# Side-chain preferences of an antibody Fv designed against ribosomal protein eL13

The target is large ribosomal subunit protein eL13 from Candidatus Bathyarchaeota archaeon.

Target sequence: MSIKAVVYRGRRKRFGKGFSVGELKAAGLSVREALALKIPVDVRRRTSHEENIRVLREYIAIVSRKEGLKEPAPSIGSGGSD

Starting Fv, with each chain numbered sequentially: VH: EVQLVESGGGLVKPGGSLKLSCTASGFTSSFLFMSWVRQTPEKRLEWVAFIPTVNGNKYYPDTVKGRFTISRDNAENTLYLQMSSLKSEDTAIYYCARRGDNYLDYWGLGTTLTVSS VL: DIQMTQSPSSLSASLGGRVTITCKASQDILGELAWYQHKPGKGPRLLIHYADTLQPGIPSRFSGSGSGRDYSFSISNLEPEDVATYYCLQAFSEYSFGAGTKLELK

Computed backbone of the complex, before any changes:
């Protein structure tokens, strides 16, 4: 699965060259890590869009599941069962 | 708690081969990136191999490319480094490391390789 | 390949003092720099990532700064446990470490 960053030209949204370094940092990735996962990176873009950060986080979760790595189950403790 | 334990180090003659292992225990969370980093007798740290996924690309510096192969077995929670054509400059303490939340933040205690006549 | 020039190679300082270590990259690494502490018999310990962000659990007397090619790391209020070798790491391209700085107490 390939992922794409969005950028804006005026009010028009388009797919850009890649994710900015700021977006990668917000998603907890270094540039090296992003490139190793074949995530496109645009080192010149200075903008940071929340939807791109969300796309990166979802992609990391997808790749982790494909590797067969367990995701910790969220635990919502209701007292007193059993 | 996460614990990384390297093994397989030893004394090898130049030209020889050796396979290092790193077993991860105490974790149930996902992590993608694993690496081998070595410390030379001069106390320099050198990255020697990087693997993001089992079937993805594997990365090496030119100093070891063609001689070292990194691999991982997610079912066994184990990282490997197959080394061949060993040289005296490969003498080092070899650490496995993985990315937890940021960069390489989980490291083992290291296993020592000595390459000597 | 990105060369990391770390200075100084060694330091001697008093308890309670302050030290500063620098790393200069051969090209812009856009803040993709980490600082590690290494003690014999242990694996390196990550202190600071993304040039200036302290790892959880690391005391605030450790700090980092810098951008572009030039990065600094400081320890204030030095304690005996800070005796170690310190390394910078660039994670922009092909991981590379500085040569290390050995810190000793007077």
């Amino acid at each position: 699965m390939s992922i794409k960053a969005v950028v804006y030209r005026g009010r028009r949204k388009r797919f850009g060259k890649g994710f900015s370094v700021g977006e990668l940092k917000a998603a907890g990735l270094s540039v090296r890590e992003a490139l190793a996962l074949k995530i496109p990176v645009d080192v010149r873009r200075r903008t940071s869009h929340e939807e791109n950060i969300r796309v990166l986080r979802e992609y990391i979760a997808i790749v982790s599941r494909k590797e067969g790595l367990k995701e910790p189950a969220p635990s919502i403790g209701s007292g007193g069962s059993d | 708690e996460v614990q990384l334990v390297e093994s397989g180090g030893g004394l090898v003659k130049p030209g020889g081969s050796l396979k290092l292992s790193c077993t991860a225990s105490g974790f149930t969370s996902s992590f993608l990136f694993m690496s081998w980093v070595r410390q030379t007798p001069e106390k320099r740290l050198e990255w020697v191999a990087f693997i993001p996924t089992v079937n993805g690309n594997k990365y090496y510096p030119d100093t070891v490319k063609g001689r070292f192969t990194i691999s991982r077995d997610n079912a066994e929670n184990t990282l490997y480094l197959q080394m061949s054509s060993l040289k005296s400059e490969d003498t080092a303490i070899y650490y496995c490391a993985r990315r937890g939340d940021n960069y390489l933040d989980y490291w083992g205690l290291g296993t020592t390789l000595t390459v000597s006549s | 390949d990105i060369q990391m020039t770390q200075s100084p190679s060694s330091l001697s300082a008093s308890l309670g003092g302050r030290v500063t270590i620098t790393c200069k990259a051969s090209q812009d690494i856009l803040g993709e720099l980490a600082w590690y502490q290494h003690k014999p018999g242990k694996g390196p310990r990550l202190l600071i990532h993304y040039a200036d962000t302290l790892q959880p659990g690391i005391p605030s007397r450790f700090s980092g700064s810098g951008s572009g090619r030039d990065y600094s790391f400081s320890i204030s209020n030095l304690e005996p446990e800070d005796v170690a070798t310190y390394y910078c790491l660039q994670a922009f391209s092909e991981y590379s470490f500085g040569a290390g700085t050995k810190l000793e107490l007077k």

All structures and binding outcomes here are model predictions, and experiments might show something different.

## The CDR2 aromatics and the CDR1 loops

The first candidate combines VH F50E and VL Y50Q; relative to the starting design, predicted binding deteriorates sharply. Originally, VH F50 rests against target R32 and A36, while VL Y50 lies along target K25 and hydrogen-bonds to the backbone of target L29. The variant cannot be placed reliably on the target. Losing broad aromatic surfaces is a plausible cause, although the two swaps cannot be separated. The starting design remains the parent sequence.

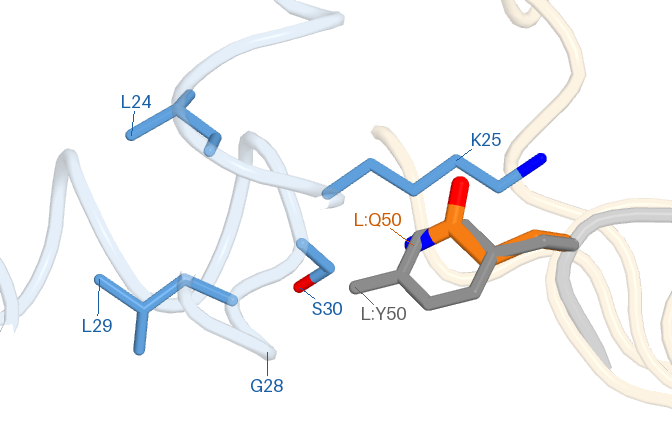
VL Y50Q is shown near target K25 and L29, with the old side chain gray, the new one orange and target residues blue. Dashes in these pictures mark polar contacts in a single prediction; a bond that most other predictions lack is treated as absent in the text.

The predicted outcome of VH Y59W with VL S93D is essentially no change in engagement of the target. Tryptophan covers target A36 as tyrosine does, and VL position 93 makes no lasting contact in either form. VH L32 gains contact with target L69, to no evident benefit. Neither swap is kept.

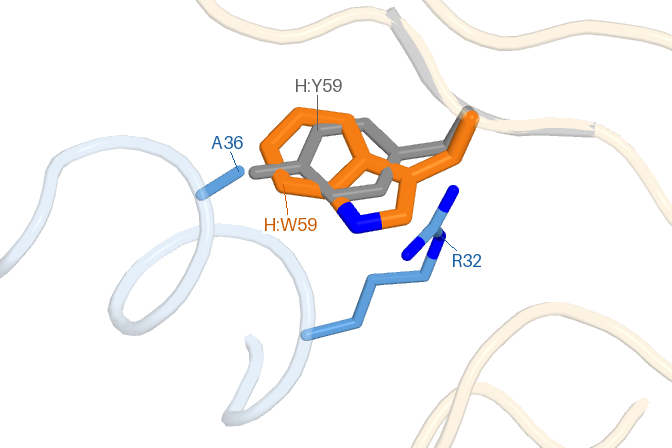
VH Y59W is shown beside target R32 and A36, with the old binder laid onto the new pose.

Relative to the parent sequence, VH S30F, L32F and N57Y with VL L30G make the Fv a far poorer predicted binder. In the parent, VH S30 meets target L69, VH L32 meets target V63, VH N57 grazes target K38, and VL L30 sits against target V43. No dependable complex emerges for the candidate, which is dropped. The added rings may crowd the interface, or glycine may give up useful hydrophobic contact.

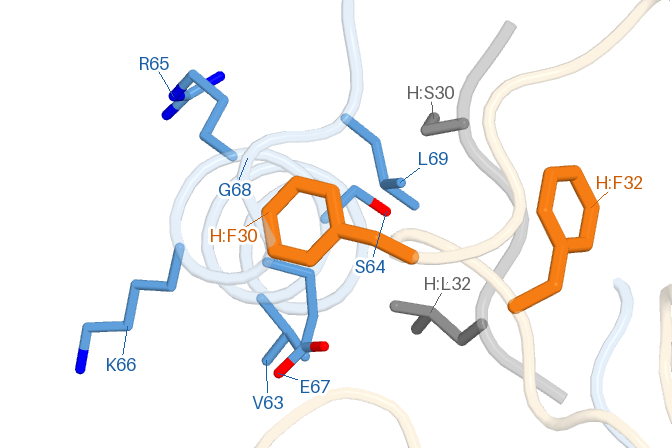
VH S30F and L32F are shown near target V63 through L69, with the variant laid onto the earlier design's pose.

## VL CDR3 and the VH loops around target R32, E33 and E67

If the Fv is given VL E94S, it is expected to bind the target better. Glutamate and serine both lie at the very edge of contact with target R32, while elsewhere VH V54 settles against target E67. The local contacts do not explain the gain. This candidate becomes the parent sequence.

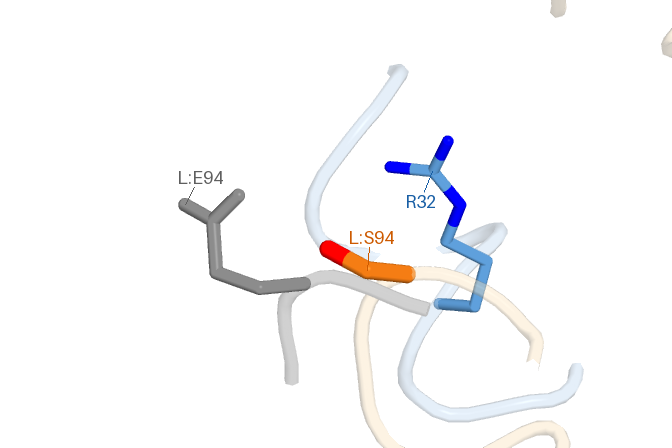
VL E94S is shown beside target R32.

The next candidate carries VL A91N; relative to the parent sequence, predicted binding is about the same. Alanine forms a backbone-to-backbone hydrogen bond with target R32, whereas asparagine touches and hydrogen-bonds to target S30. One polar interaction appears to be traded for another of similar worth, and alanine stays.

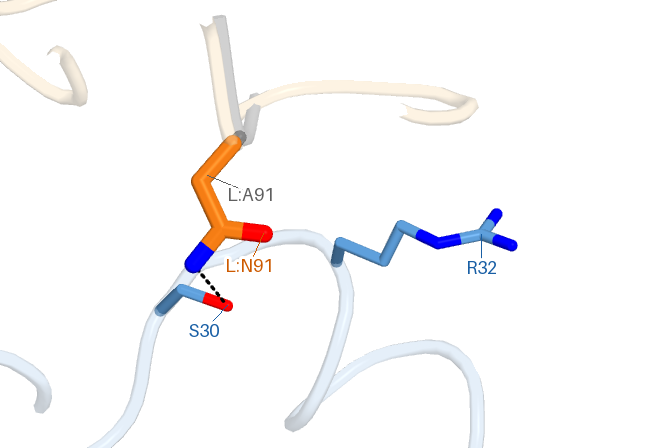
VL A91N is shown with target S30 and R32.

The computed outcome of VH S30G, V54A, N57P and R99K together is improved engagement of the target. In a shifted pose, VH G30 makes a backbone hydrogen bond to target S64, which serine only brushed. VH K99 preserves arginine's salt bridge to target E33 and its hydrogen bond to the backbone of target G28, and also lies against that glutamate.

VH A54 keeps the backbone hydrogen bond to target E67 without valine's packing, VH P57 only skims target A36 and K38, and VL L30 loses contact with target V21. Smaller side chains may let the loops seat more closely, but no single swap can be credited. All four are carried forward.

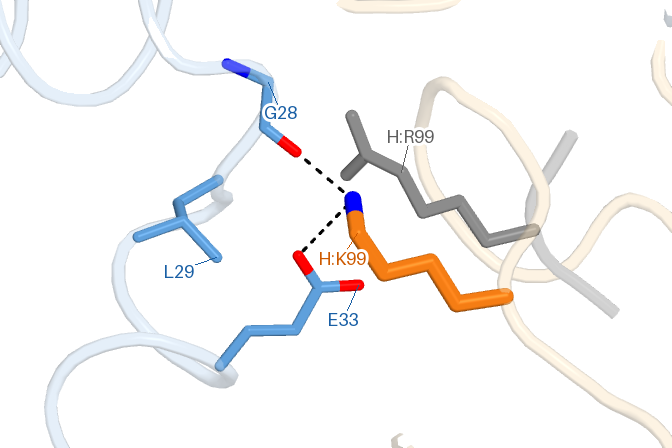
VH R99K is shown with target G28, L29 and E33.

Compared with the parent sequence, VH T53P and VL S94Q make the Fv a much poorer binder in the model. Proline extends threonine's contact with target E67 to target L37 and V63, while glutamine, like serine, hardly reaches target R32. The pose moves, and VH F33 parts from target L29. Proline's constrained backbone may distort the loop, though glutamine could also contribute. Both swaps are discarded.

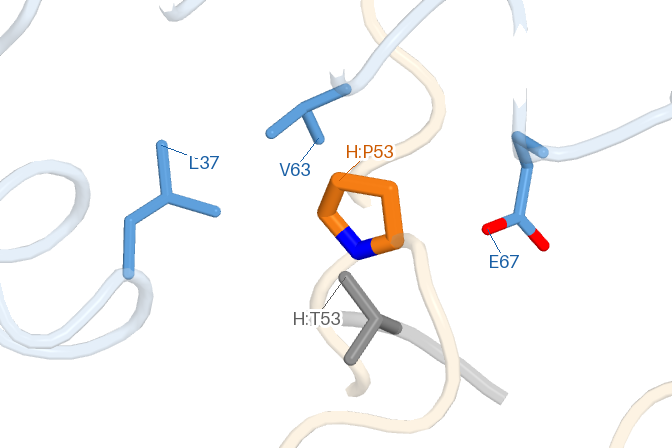
VH T53P is shown with target L37, V63 and E67.

Given VL S94D, the Fv is expected to bind about as well as the parent sequence. Aspartate turns serine's marginal contact with target R32 into a salt bridge, whose value may be offset by the cost of removing water from the charges. Since aspartate is tolerated, the earlier gain from replacing glutamate is unlikely to reflect charge alone. Serine is retained.

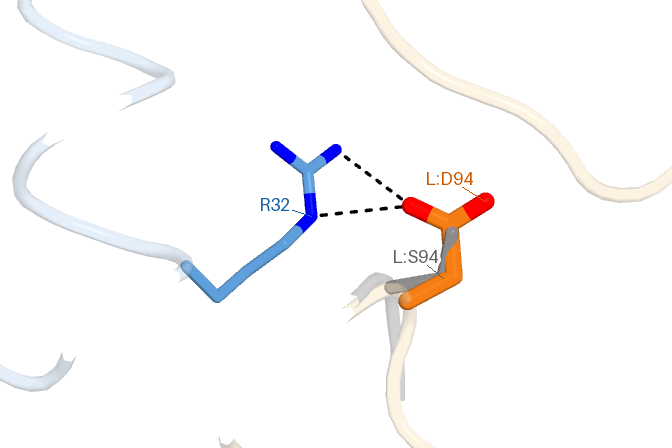
VL S94D is shown beside target R32.

## CDR1 and CDR2 across target K25, A36 and V43

Another candidate pairs VH S29T with VL L30Y; relative to the parent sequence, predicted binding improves. VH position 29 stays peripheral, exchanging faint contacts with target S64 and L69 for a faint one with target K70. VL Y30 rests on target V43, as leucine did. The broader ring may cover this hydrophobic residue better, but its contribution is not isolated. Both swaps enter the parent sequence.

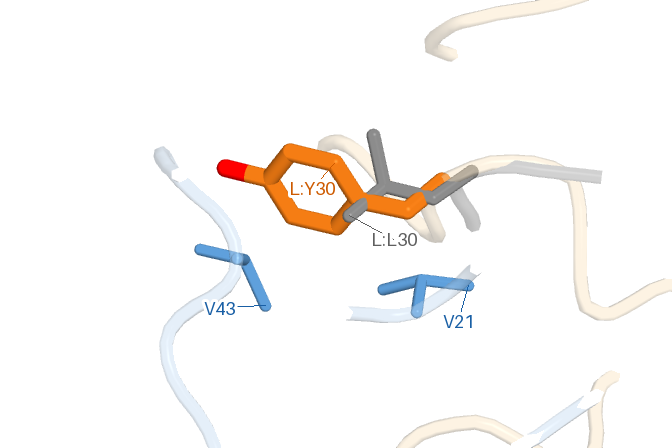
VL L30Y is shown with target V21 and V43.

The predicted outcome of VH F50I is a large loss of engagement. Phenylalanine lies against target R32 and A36, whereas isoleucine scarcely reaches the arginine and leaves the alanine. VH L32 also loses target L69, and VH F33 loses target L29. A flat ring probably supplies reach and support that a branched side chain cannot, consistent with the earlier loss involving VH F50E. Phenylalanine stays.

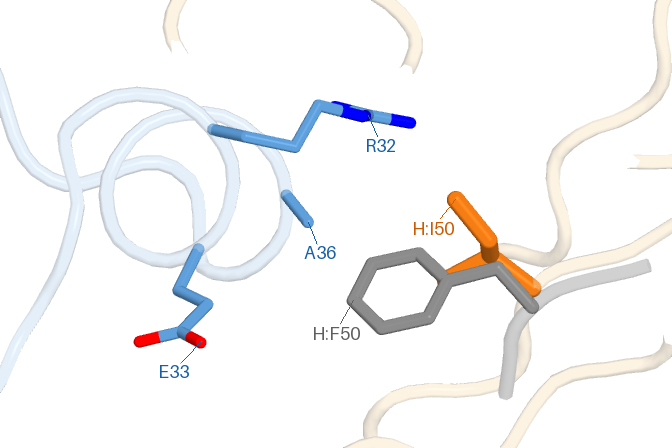
VH F50I is shown with target R32, E33 and A36.

Relative to the parent sequence, VL T53D makes the Fv a roughly equivalent predicted binder. Aspartate forms a salt bridge with target K25, which threonine only brushes, while VH L32 loses contact with target L69. As at VL position 94, a new charge pair brings no clear net benefit, and the swap is not kept.

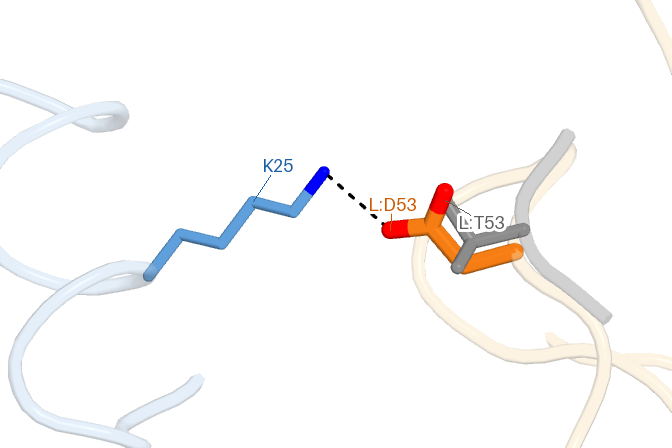
VL T53D is shown beside target K25.

If the Fv receives VH L32Y and VL F92V, it is expected to bind far worse. In the parent, VH L32 nestles among target V63, E67 and L69, and VL F92 covers target V31 and V43 while its backbone hydrogen-bonds to that of target R32. The variant has no trustworthy bound arrangement. Tyrosine may be too bulky for its site, or valine too short to span the target's valines. Neither is adopted.

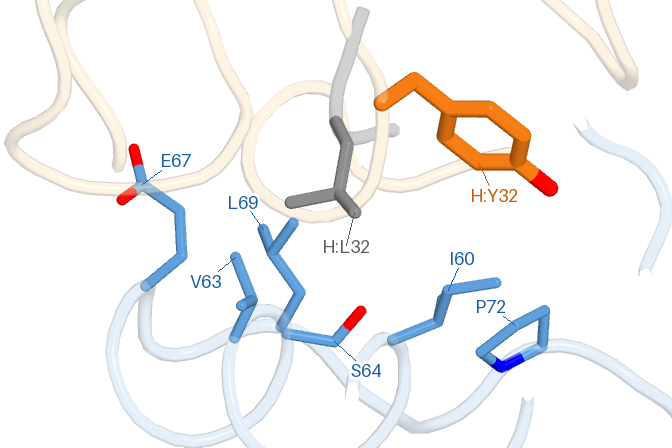
VH L32Y is shown near target V63, E67 and L69, with the variant laid onto the earlier design's pose.

## The target's G28–V31 segment and V63 helix

The following candidate carries VH L104K and VL E32N; relative to the parent sequence, modelled binding improves. VH position 104 has no stable target contact before or after. VL N32 keeps glutamate's contact with target V31 and the hydrogen bond to its backbone, but releases target S30. Nearby, VH Y103 moves from target S30 to G28 and hydrogen-bonds to the backbone of target L29, a residue against which VL Y50 now also rests.

In exchange, VH L32 leaves target E67, and VH Y59 loses a hydrogen bond to the backbone of target A36. A better fit around the target's G28–L29 loop may outweigh these losses, though either swap could be responsible. Both are carried forward.

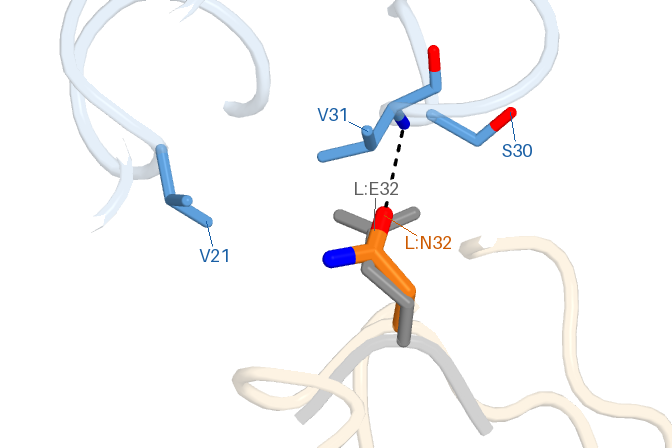
VL E32N is shown with target V21, S30 and V31.

The computed outcome of VH T53M is no appreciable change in engagement. With a shift in pose, methionine reaches target L37 and V63 as well as threonine's partner, target E67. Proline touches the same residues in a much poorer candidate, so these extra hydrophobic contacts seem a weak guide to the outcome. Threonine remains.

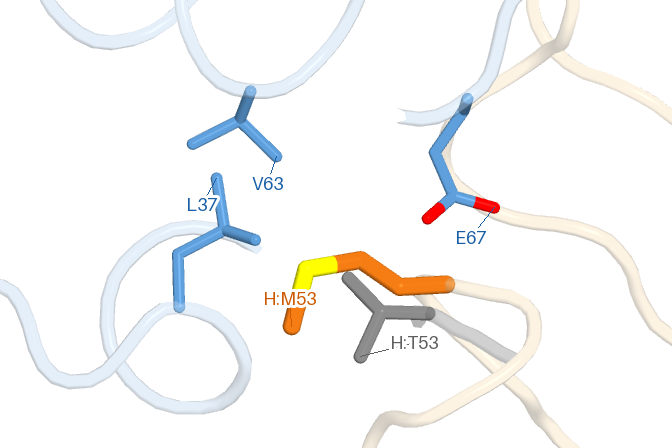
VH T53M is shown with target L37, V63 and E67.

Against the parent sequence, VH F27T, F33M and Y103M with VL N32W make the Fv a far weaker predicted binder. The parent's VH F33 contacts target L29, E33 and L37, VH Y103 engages target G28 and L29, and VL N32 holds target V31. VH F27 merely grazes target P72 and A73. The model finds no convincing placement for the variant, which is dropped. Loss of the VH F33 ring and crowding by tryptophan are both plausible causes.

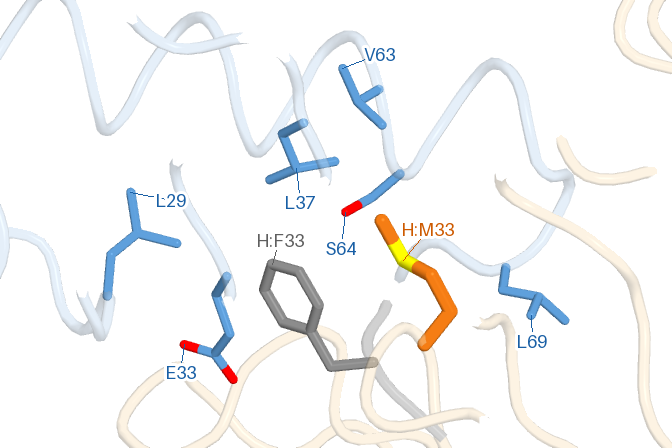
VH F33M is shown near target L29, E33, L37 and V63.

With VH F27E and T53H, the Fv is expected to bind much as the parent sequence does. Glutamate gives up the slight contact with target P72 and A73, while histidine keeps threonine's contact with target E67 and adds a hydrogen bond to it. VH Y59 takes over from VH F50 against target R32. The ring at VH position 27 appears dispensable in this setting, but neither swap is retained.

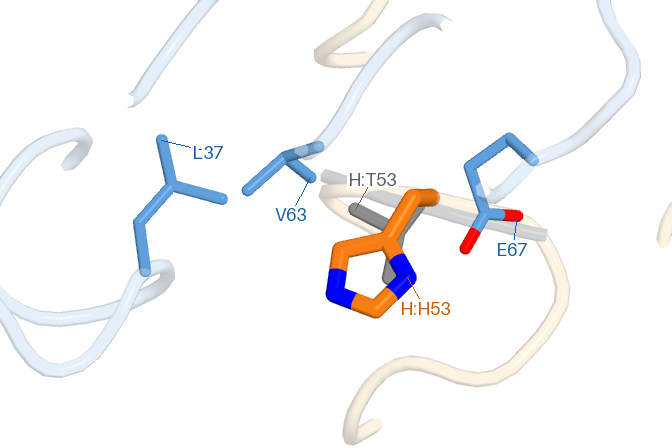
VH T53H is shown with target L37, V63 and E67.

A further candidate carries VH L32S; relative to the parent sequence, predicted binding is essentially unchanged. Serine abandons leucine's contact with target V63, but neighbouring VH F31 comes to rest on target V63, S64 and L69, possibly compensating. VH Y103 loses its hydrogen bond to the backbone of target L29. Leucine is kept.

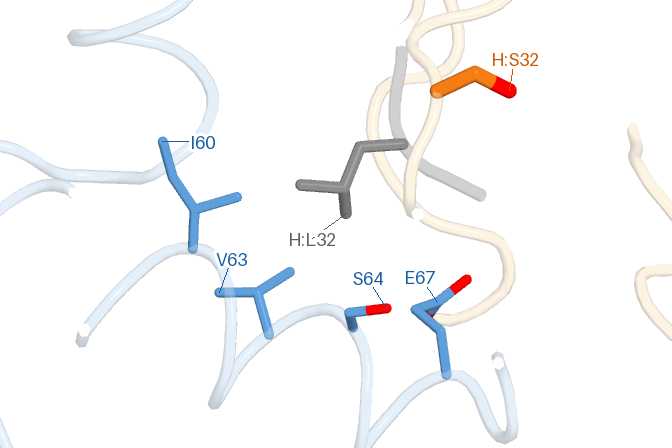
VH L32S is shown with target I60, V63, S64 and E67.

The predicted outcome of VH G26V with VH Y103L is about the same engagement as before. VH position 26 makes no persistent contact in either form. Leucine touches target G28, L29 and I60 but lacks tyrosine's hydrogen bond to the target backbone. VH F27 gains contact with target L69, and VH L32 with target E67. Hydrogen bonds disappear between VH K99 and target G28, VL T53 and target K25, and VL F92 and target R32. Added packing may balance the lost polar contacts, and the parent sequence stands.

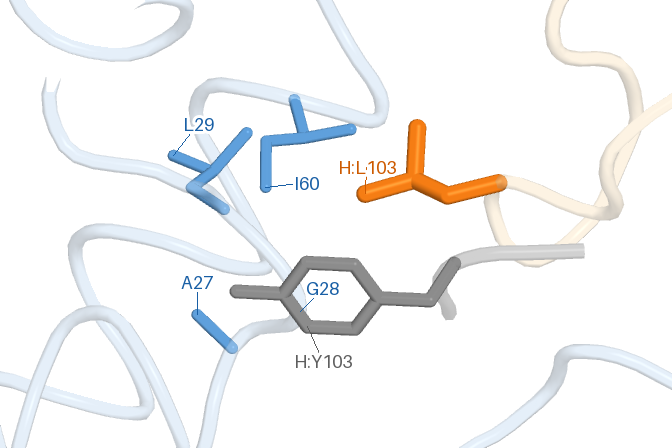
VH Y103L is shown near target G28, L29 and I60, with the old binder laid onto the new pose.

## The interface as a whole

The best design carries VH S29T, S30G, V54A, N57P, R99K and L104K, together with VL L30Y, E32N and E94S. It is predicted to bind far better than the starting Fv, with a confidently modelled interface.

Final sequence: VH: EVQLVESGGGLVKPGGSLKLSCTASGFTTGFLFMSWVRQTPEKRLEWVAFIPTANGPKYYPDTVKGRFTISRDNAENTLYLQMSSLKSEDTAIYYCARKGDNYKDYWGLGTTLTVSS VL: DIQMTQSPSSLSASLGGRVTITCKASQDIYGNLAWYQHKPGKGPRLLIHYADTLQPGIPSRFSGSGSGRDYSFSISNLEPEDVATYYCLQAFSSYSFGAGTKLELK

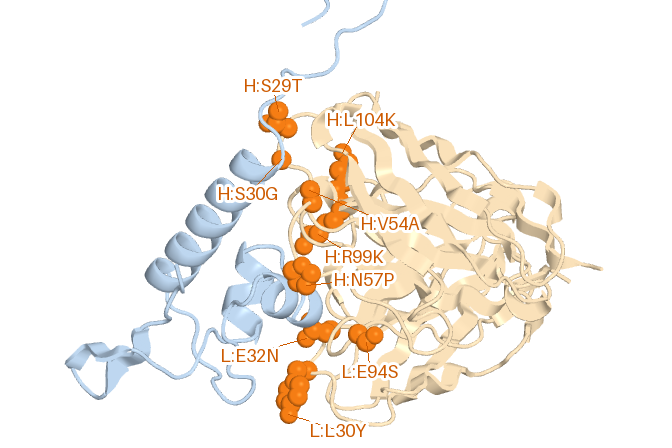
The final complex is shown with the target pale blue, the binder pale orange and side chains that differ from the start as orange spheres.

The predictions favor aromatic side chains over the target's surface from L29 to V43. The clearest case is VH F50, against target R32 and A36. VH F33, VL Y50 and VL F92 also appear worth preserving, and tyrosine appears to suit VL position 30, although that evidence comes from combined swaps.

Around these rings, the favored design places a positive side chain, VH K99, against target E33, and offers hydrogen bonds to the target backbone from G28 to R32, including one from the compact amide of VL N32. Serine or aspartate is preferred to glutamate at VL position 94. Small residues at VH positions 30 and 54 accompany better predicted binding, while VH positions 59 and 103 tolerate some substitution.

The predictions argue against removing the central aromatics and, less certainly, against large rings at VH positions 30 and 32 or VL position 32, and proline at VH position 53. Extra salt bridges to target K25 or R32, or more hydrophobic contact from VH position 53, bring no clear predicted gain on their own.